Substitutions in a minibinder against a bacterial clan AA aspartic protease

The target is a bacterial clan AA aspartic protease.

Target sequence: MELQGRMDENGQMWLTVTVRGMRGETTIEAMVDSGFTWALALPISIAVPLGLELVDFRPAELADGTIRHFFAFAVTVVIGDREFPTVCLVTEAGTPLLGTLFMQSLGATLTARFAENAVTLSVPDA

Starting binder: MSVDELEEIIEDLIEENDGDDREYLKNLLKAAKIIKEEPDEEDIEEGTKLLAKMIYELEKLIK

Backbone model:
Amino acid sequence: MELQGRMDENGQMWLTVTVRGMRGETTIEAMVDSGFTWALALPISIAVPLGLELVDFRPAELADGTIRHFFAFAVTVVIGDREFPTVCLVTEAGTPLLGTLFMQSLGATLTARFAENAVTLSVPDA
Amino acid sequence: MSVDELEEIIEDLIEENDGDDREYLKNLLKAAKIIKEEPDEEDIEEGTKLLAKMIYELEKLIK
Repeated sequence: MELQGRMDENGQMWLTVTVRGMRGETTIEAMVDSGFTWALALPISIAVPLGLELVDFRPAELADGTIRHFFAFAVTVVIGDREFPTVCLVTEAGTPLLGTLFMQSLGATLTARFAENAVTLSVPDA
Repeated sequence: MSVDELEEIIEDLIEENDGDDREYLKNLLKAAKIIKEEPDEEDIEEGTKLLAKMIYELEKLIK
């Protein structure tokens, strides 16, 4: 499977995904963030209407080496013809993020062609 | 707000609602109970703040 993303004027990469919870689903643009080690982050304004089921309160290591606990919520990410059940971090505000766990779990190849302002995501067949 | 106060608010909302809203509120009540068992006060405080904001946002949707 191969999908087209978007590169913005600052060189940030965006993918369109549908996120599904207990109460509904919505389609969003999420920024690809190679420094984010979870699969997905959603702000409250997106996450709460979806009705995401709490799964866990788990430790994660911050950039400064401290360990904090964060709520993990169950979510299904739909991208192209694939459904990917995973967990997400809910933030007070901000941009939805797709992290390295998302890419690793799909076995994805992300290609940025900066001269062309093009982003492609290649996912092996299941 | 304390996690105990937040738990009471969620319990009241559960009694006032039914269907999918009630089930989601019950799931969020579980979050409050999990926070109370954390030994780290900063994790309790941060978890409580996030959950309170989620409840506030949810109340706007079910009004």

All structures and changes in binding described here are computed predictions, not measurements.

Our model estimates that D43P leaves binding about where it is in the starting design. The aspartate, in the binder's third helix, hydrogen bonds to the side chain and backbone of target H69. Proline gives up those bonds but still rests against H69, and small gains along the second helix may compensate. The starting sequence remains the working design.

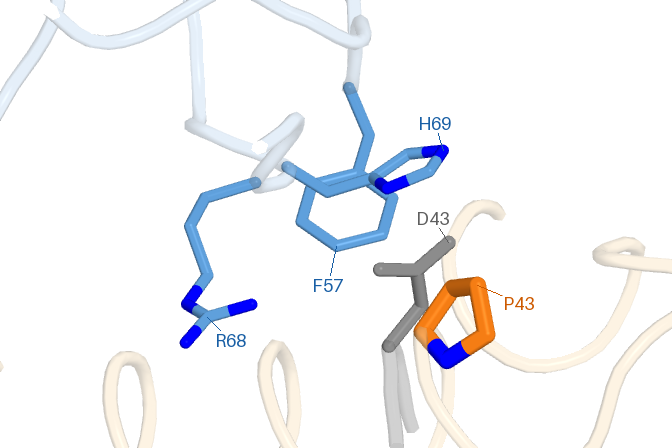
D43P near target F57, R68 and H69, with the old side chain gray, the new one orange and target residues blue. Throughout, dashed lines are the polar contacts of just the one model drawn; the description keeps to bonds found in a majority of the models.

With D43I, the binder is predicted to bind just about as tightly. Isoleucine also forfeits the hydrogen bonds, but lies against target H69 and F57, while binder I34 leaves F57. The aspartate's polar contacts seem dispensable. The working design is unchanged.

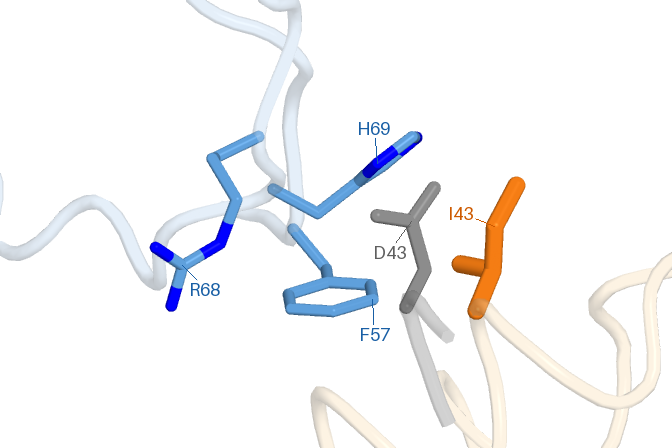
D43I beside target F57, R68 and H69.

With M54L in place, the modelled binder appears to underperform the working design. From the third helix, methionine reaches target I44, V48 and F73. Leucine keeps I44 and finds F71 but loses the other two, and binder L50 comes off I44. This hydrophobic patch probably suits a longer, flexible side chain, so methionine stays.

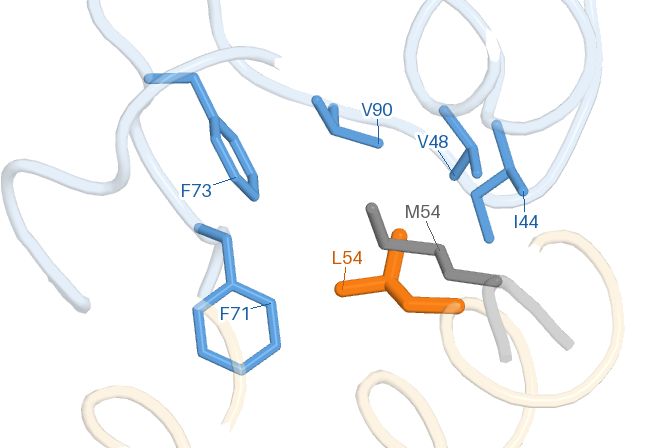
M54L among target I44, V48, F71, F73 and V90.

Our model estimates that N27Q boosts binding. Both amides, in the second helix, touch target E53 and hydrogen bond to the backbone of target L54, though glutamine no longer packs against L54. Meanwhile binder L51 and M54 pick up target F71. The extra methylene may let the helices settle better while preserving the bond. This mutant becomes the working design.

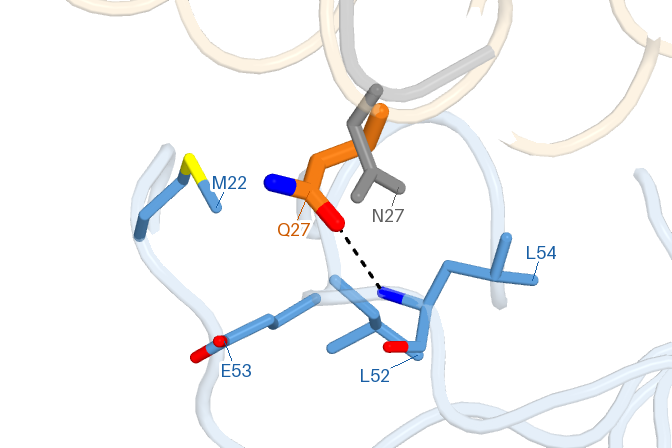
N27Q with target M22, L52, E53 and L54.

With D21G, the binder is predicted to bind less tightly. Glycine removes a salt bridge to target R23, and binder Y24 loses its contact with that arginine too. Binder D20 takes over the charge pairing, apparently without making up the loss. Glycine may also loosen this end of the second helix. D21 is retained.

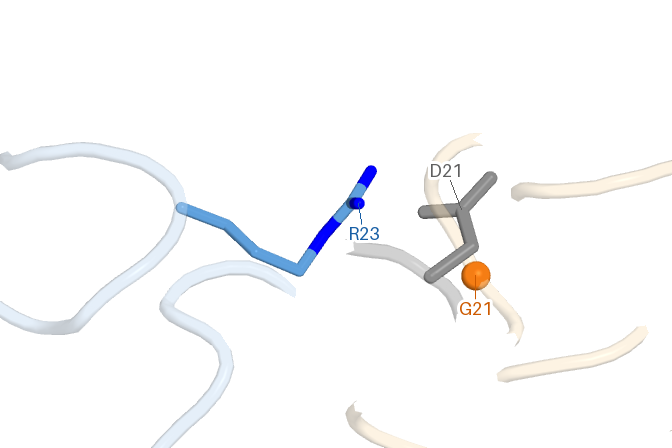
D21G next to target R23.

With L51Q in place, the binder is expected to fall far short of the working design. The leucine, in the third helix, sits against target F71, and with glutamine the model finds no reliable binding arrangement. A polar amide is plausibly a poor partner for that ring, and could also weaken the binder's own core. Leucine stays.

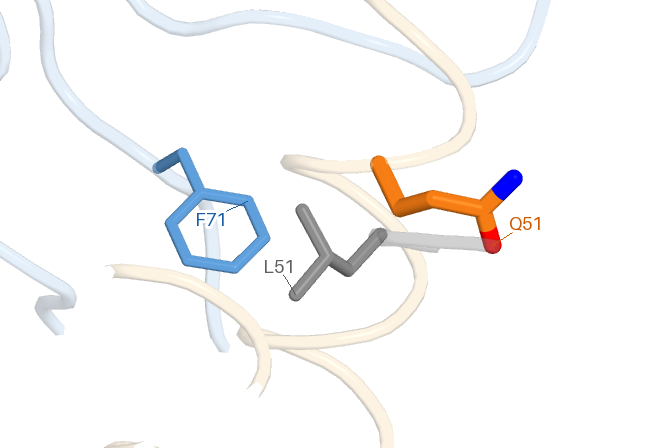
L51Q near target F71, with the mutant overlaid on the earlier design's pose.

Our model estimates that A31K sharply diminishes binding. This second-helix alanine nestles against target L54 and F71. The lysine mutant cannot be placed on the target with confidence, so its contacts are unknown, but a long, charged side chain probably has no room in this close hydrophobic fit. Alanine is kept.

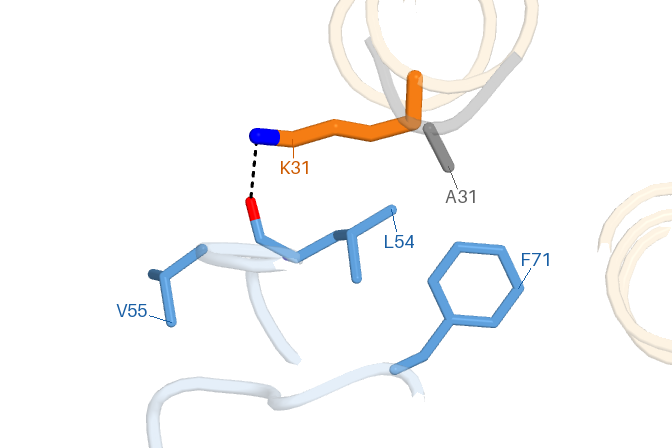
A31K with target L54, V55 and F71.

With D20N, the binder is predicted to bind more tightly. The aspartate, early in the second helix, only grazes target M22 and R23. Asparagine packs against M22 and hydrogen bonds to its backbone. A neutral side chain may approach methionine more easily than a carboxylate does. D20N joins N27Q in the working design.

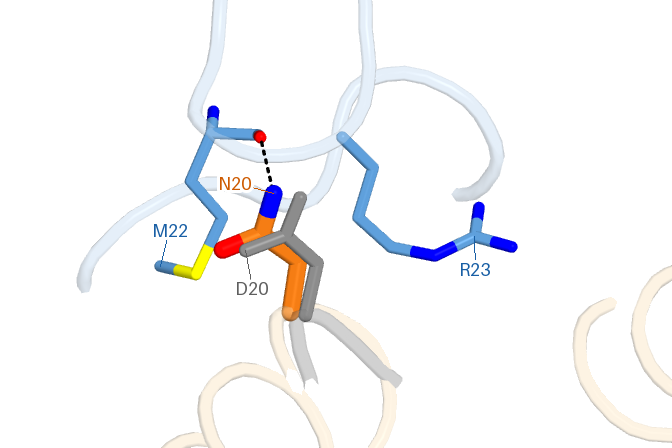
D20N beside target M22 and R23.

With L51K in place, the modelled binder appears to trail the working design by a wide margin. The leucine's contact with target F71 again gives way to an uncertain complex. Since both a neutral polar residue and a charged one fare badly, the position likely needs a hydrophobic side chain. L51 stays.

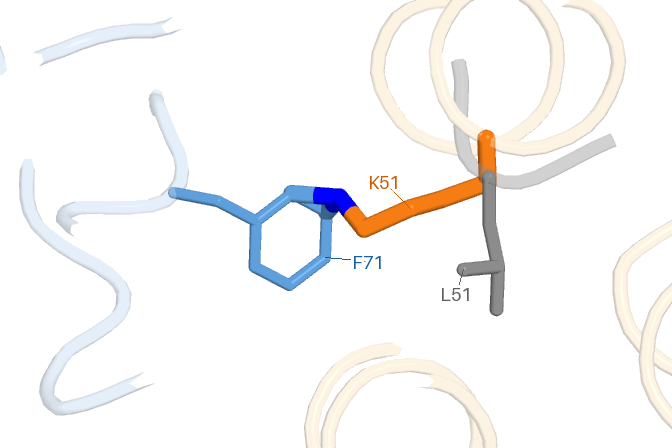
L51K next to target F71.

Our model estimates that E23F, Q27F and E46S together greatly diminish binding. Binder E23 hardly reaches the target, whereas both new phenylalanines contact target M22. F27 keeps target E53 but loses the hydrogen bond to the L54 backbone, and binder N20 loses its hold on M22. In the third helix, serine drops E46's salt bridge to target R68 and makes no lasting contact. The added packing seems a poor trade, though no single substitution can be blamed. None is carried forward.

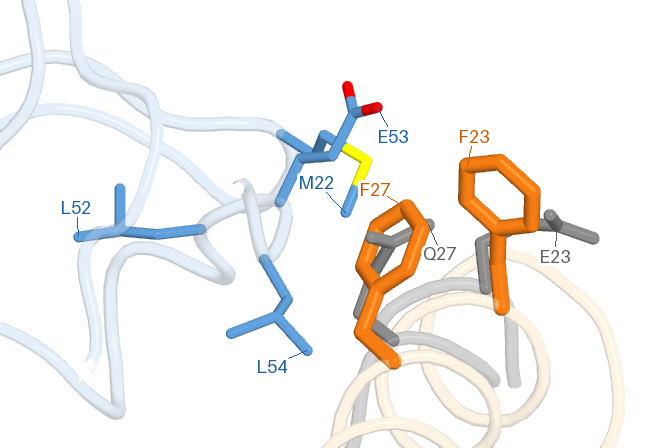
Q27F and E23F with target M22, L52, E53 and L54.

With L58I, the binder is expected to bind about as tightly as before. Either isomer covers target V48 from the third helix. Isoleucine adds a contact with target R23, while binder M54 loses target V90. The hydrophobic contact seems to tolerate different branching, and the working design keeps leucine.

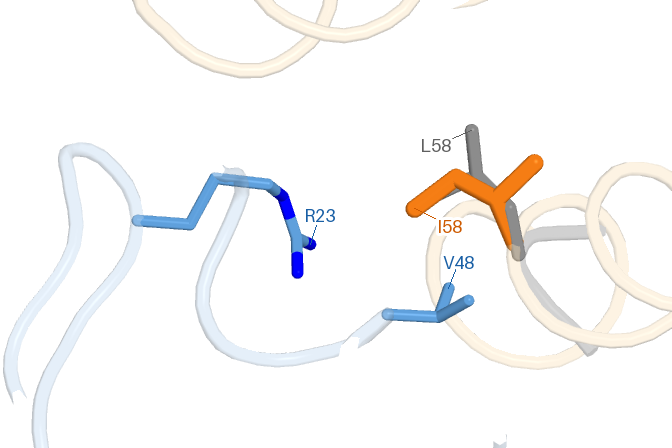
L58I near target R23 and V48.

With D43I, K49R and E57K in place, the binder is predicted to outbind the working design. All three lie in the third helix. I43 again trades hydrogen bonding to target H69 for packing on F57 and H69. Binder K49 has no consistent partner, but arginine forms a salt bridge to target E92, despite sitting near the positive target R68. K57 lies across target I44 and V48 as the glutamate does, presumably through its aliphatic stem. Binder L28 also gains target F73.

The added positive charge may suit this acidic target. However, D43I alone made little predicted difference earlier and the other two are not tested separately, so the credit belongs to the set. All three enter the working design.

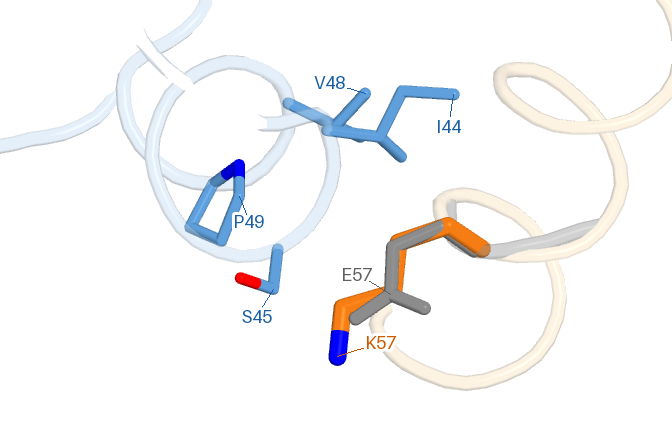
E57K with target I44, S45, V48 and P49.

Our model estimates that L61I does not appreciably change binding. Near the end of the third helix, both side chains touch target P49, and the other contacts hold. Similar size and hydrophobicity probably make them interchangeable here. Leucine remains.

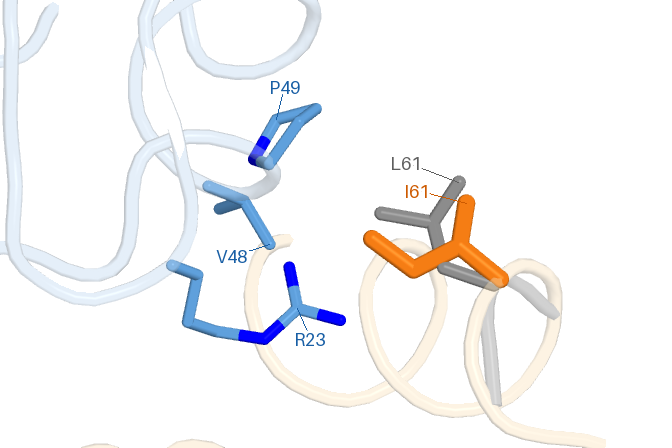
L61I near target R23, V48 and P49.

With N20T, the binder is predicted to bind roughly as tightly. Threonine lacks the asparagine's hydrogen bond to the target M22 backbone but packs against both M22 and R23. That bond therefore looks replaceable, and what the two share over aspartate is a neutral side chain in contact with M22. N20 is retained.

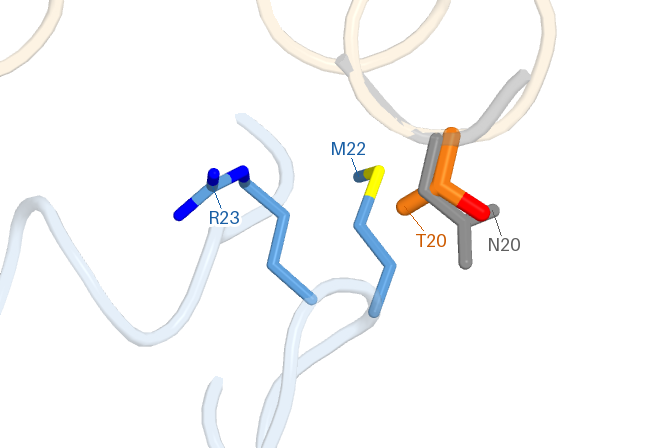
N20T beside target M22 and R23.

With E46Y in place, the modelled binder appears to match the working design. Glutamate makes a salt bridge to target R68 and a hydrogen bond to the target H69 backbone. Tyrosine instead packs against R68 and hydrogen bonds to it, and binder R49 is no longer close to that like charge. These changes may roughly cancel. E46 stays.

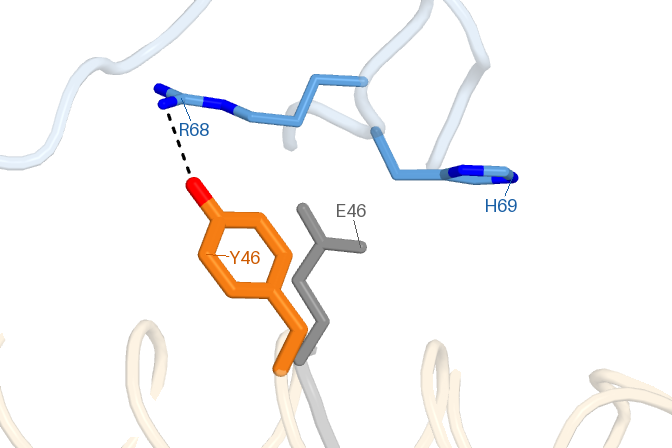
E46Y with target R68 and H69.

Our model estimates that L50F leaves binding essentially unchanged. This third-helix leucine touches target F71 and E92, and phenylalanine extends the contact to I44, V90 and T91. However, binder R49 loses its E92 salt bridge along with its proximity to R68, and binder M54 loses V90. The ring seems to gain contacts at its neighbors' expense, so leucine is kept.

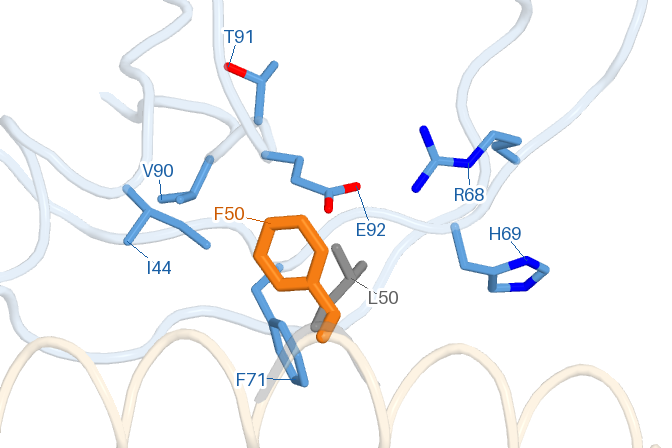
L50F among target I44, R68, H69, F71, V90, T91 and E92.

The best design overall carries D20N, N27Q, D43I, K49R and E57K. It is predicted to bind far better than the starting binder, with a confidently modelled interface.

Final binder: MSVDELEEIIEDLIEENDGNDREYLKQLLKAAKIIKEEPDEEIIEEGTRLLAKMIYKLEKLIK

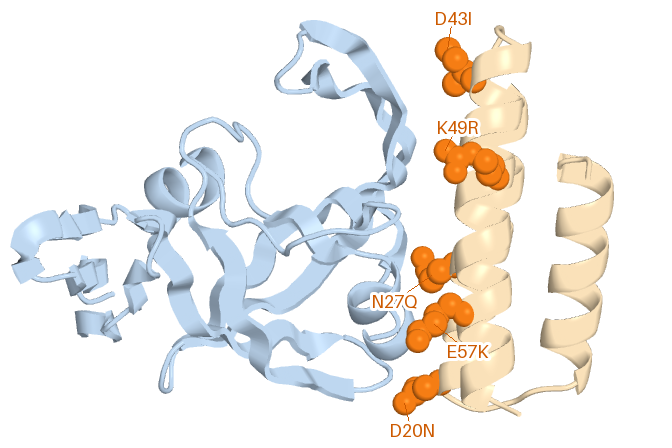
The final complex, with the target pale blue, the binder pale orange and side chains that differ from the start as orange spheres.

For this target, the predictions favor a hydrophobic center supplied by two helices. Binder A31 and L51 meet target F71, with a small residue favored at 31 and a nonpolar one at 51. Methionine is preferred to leucine at binder position 54, where it spans target I44, V48, F73 and V90. Binder positions 58 and 61 accept leucine or isoleucine against target V48 and P49, and position 50 accepts leucine or phenylalanine.

Around that center, the predictions favor a neutral polar residue at binder position 20 against target M22, aspartate at 21 for target R23, and glutamine at 27 for the target L54 backbone. Binder I43, R49 and K57 are favored as a group, facing target F57 and H69, E92, and I44 and V48, respectively. Either glutamate or tyrosine at binder position 46 can engage target R68.

The things to avoid are polar or charged residues at binder position 51, lysine at 31, leucine at 54, glycine at 21, and the combination of phenylalanines at 23 and 27 with serine at 46. Extra contacts alone do not reliably improve predicted binding, especially when neighboring residues lose theirs.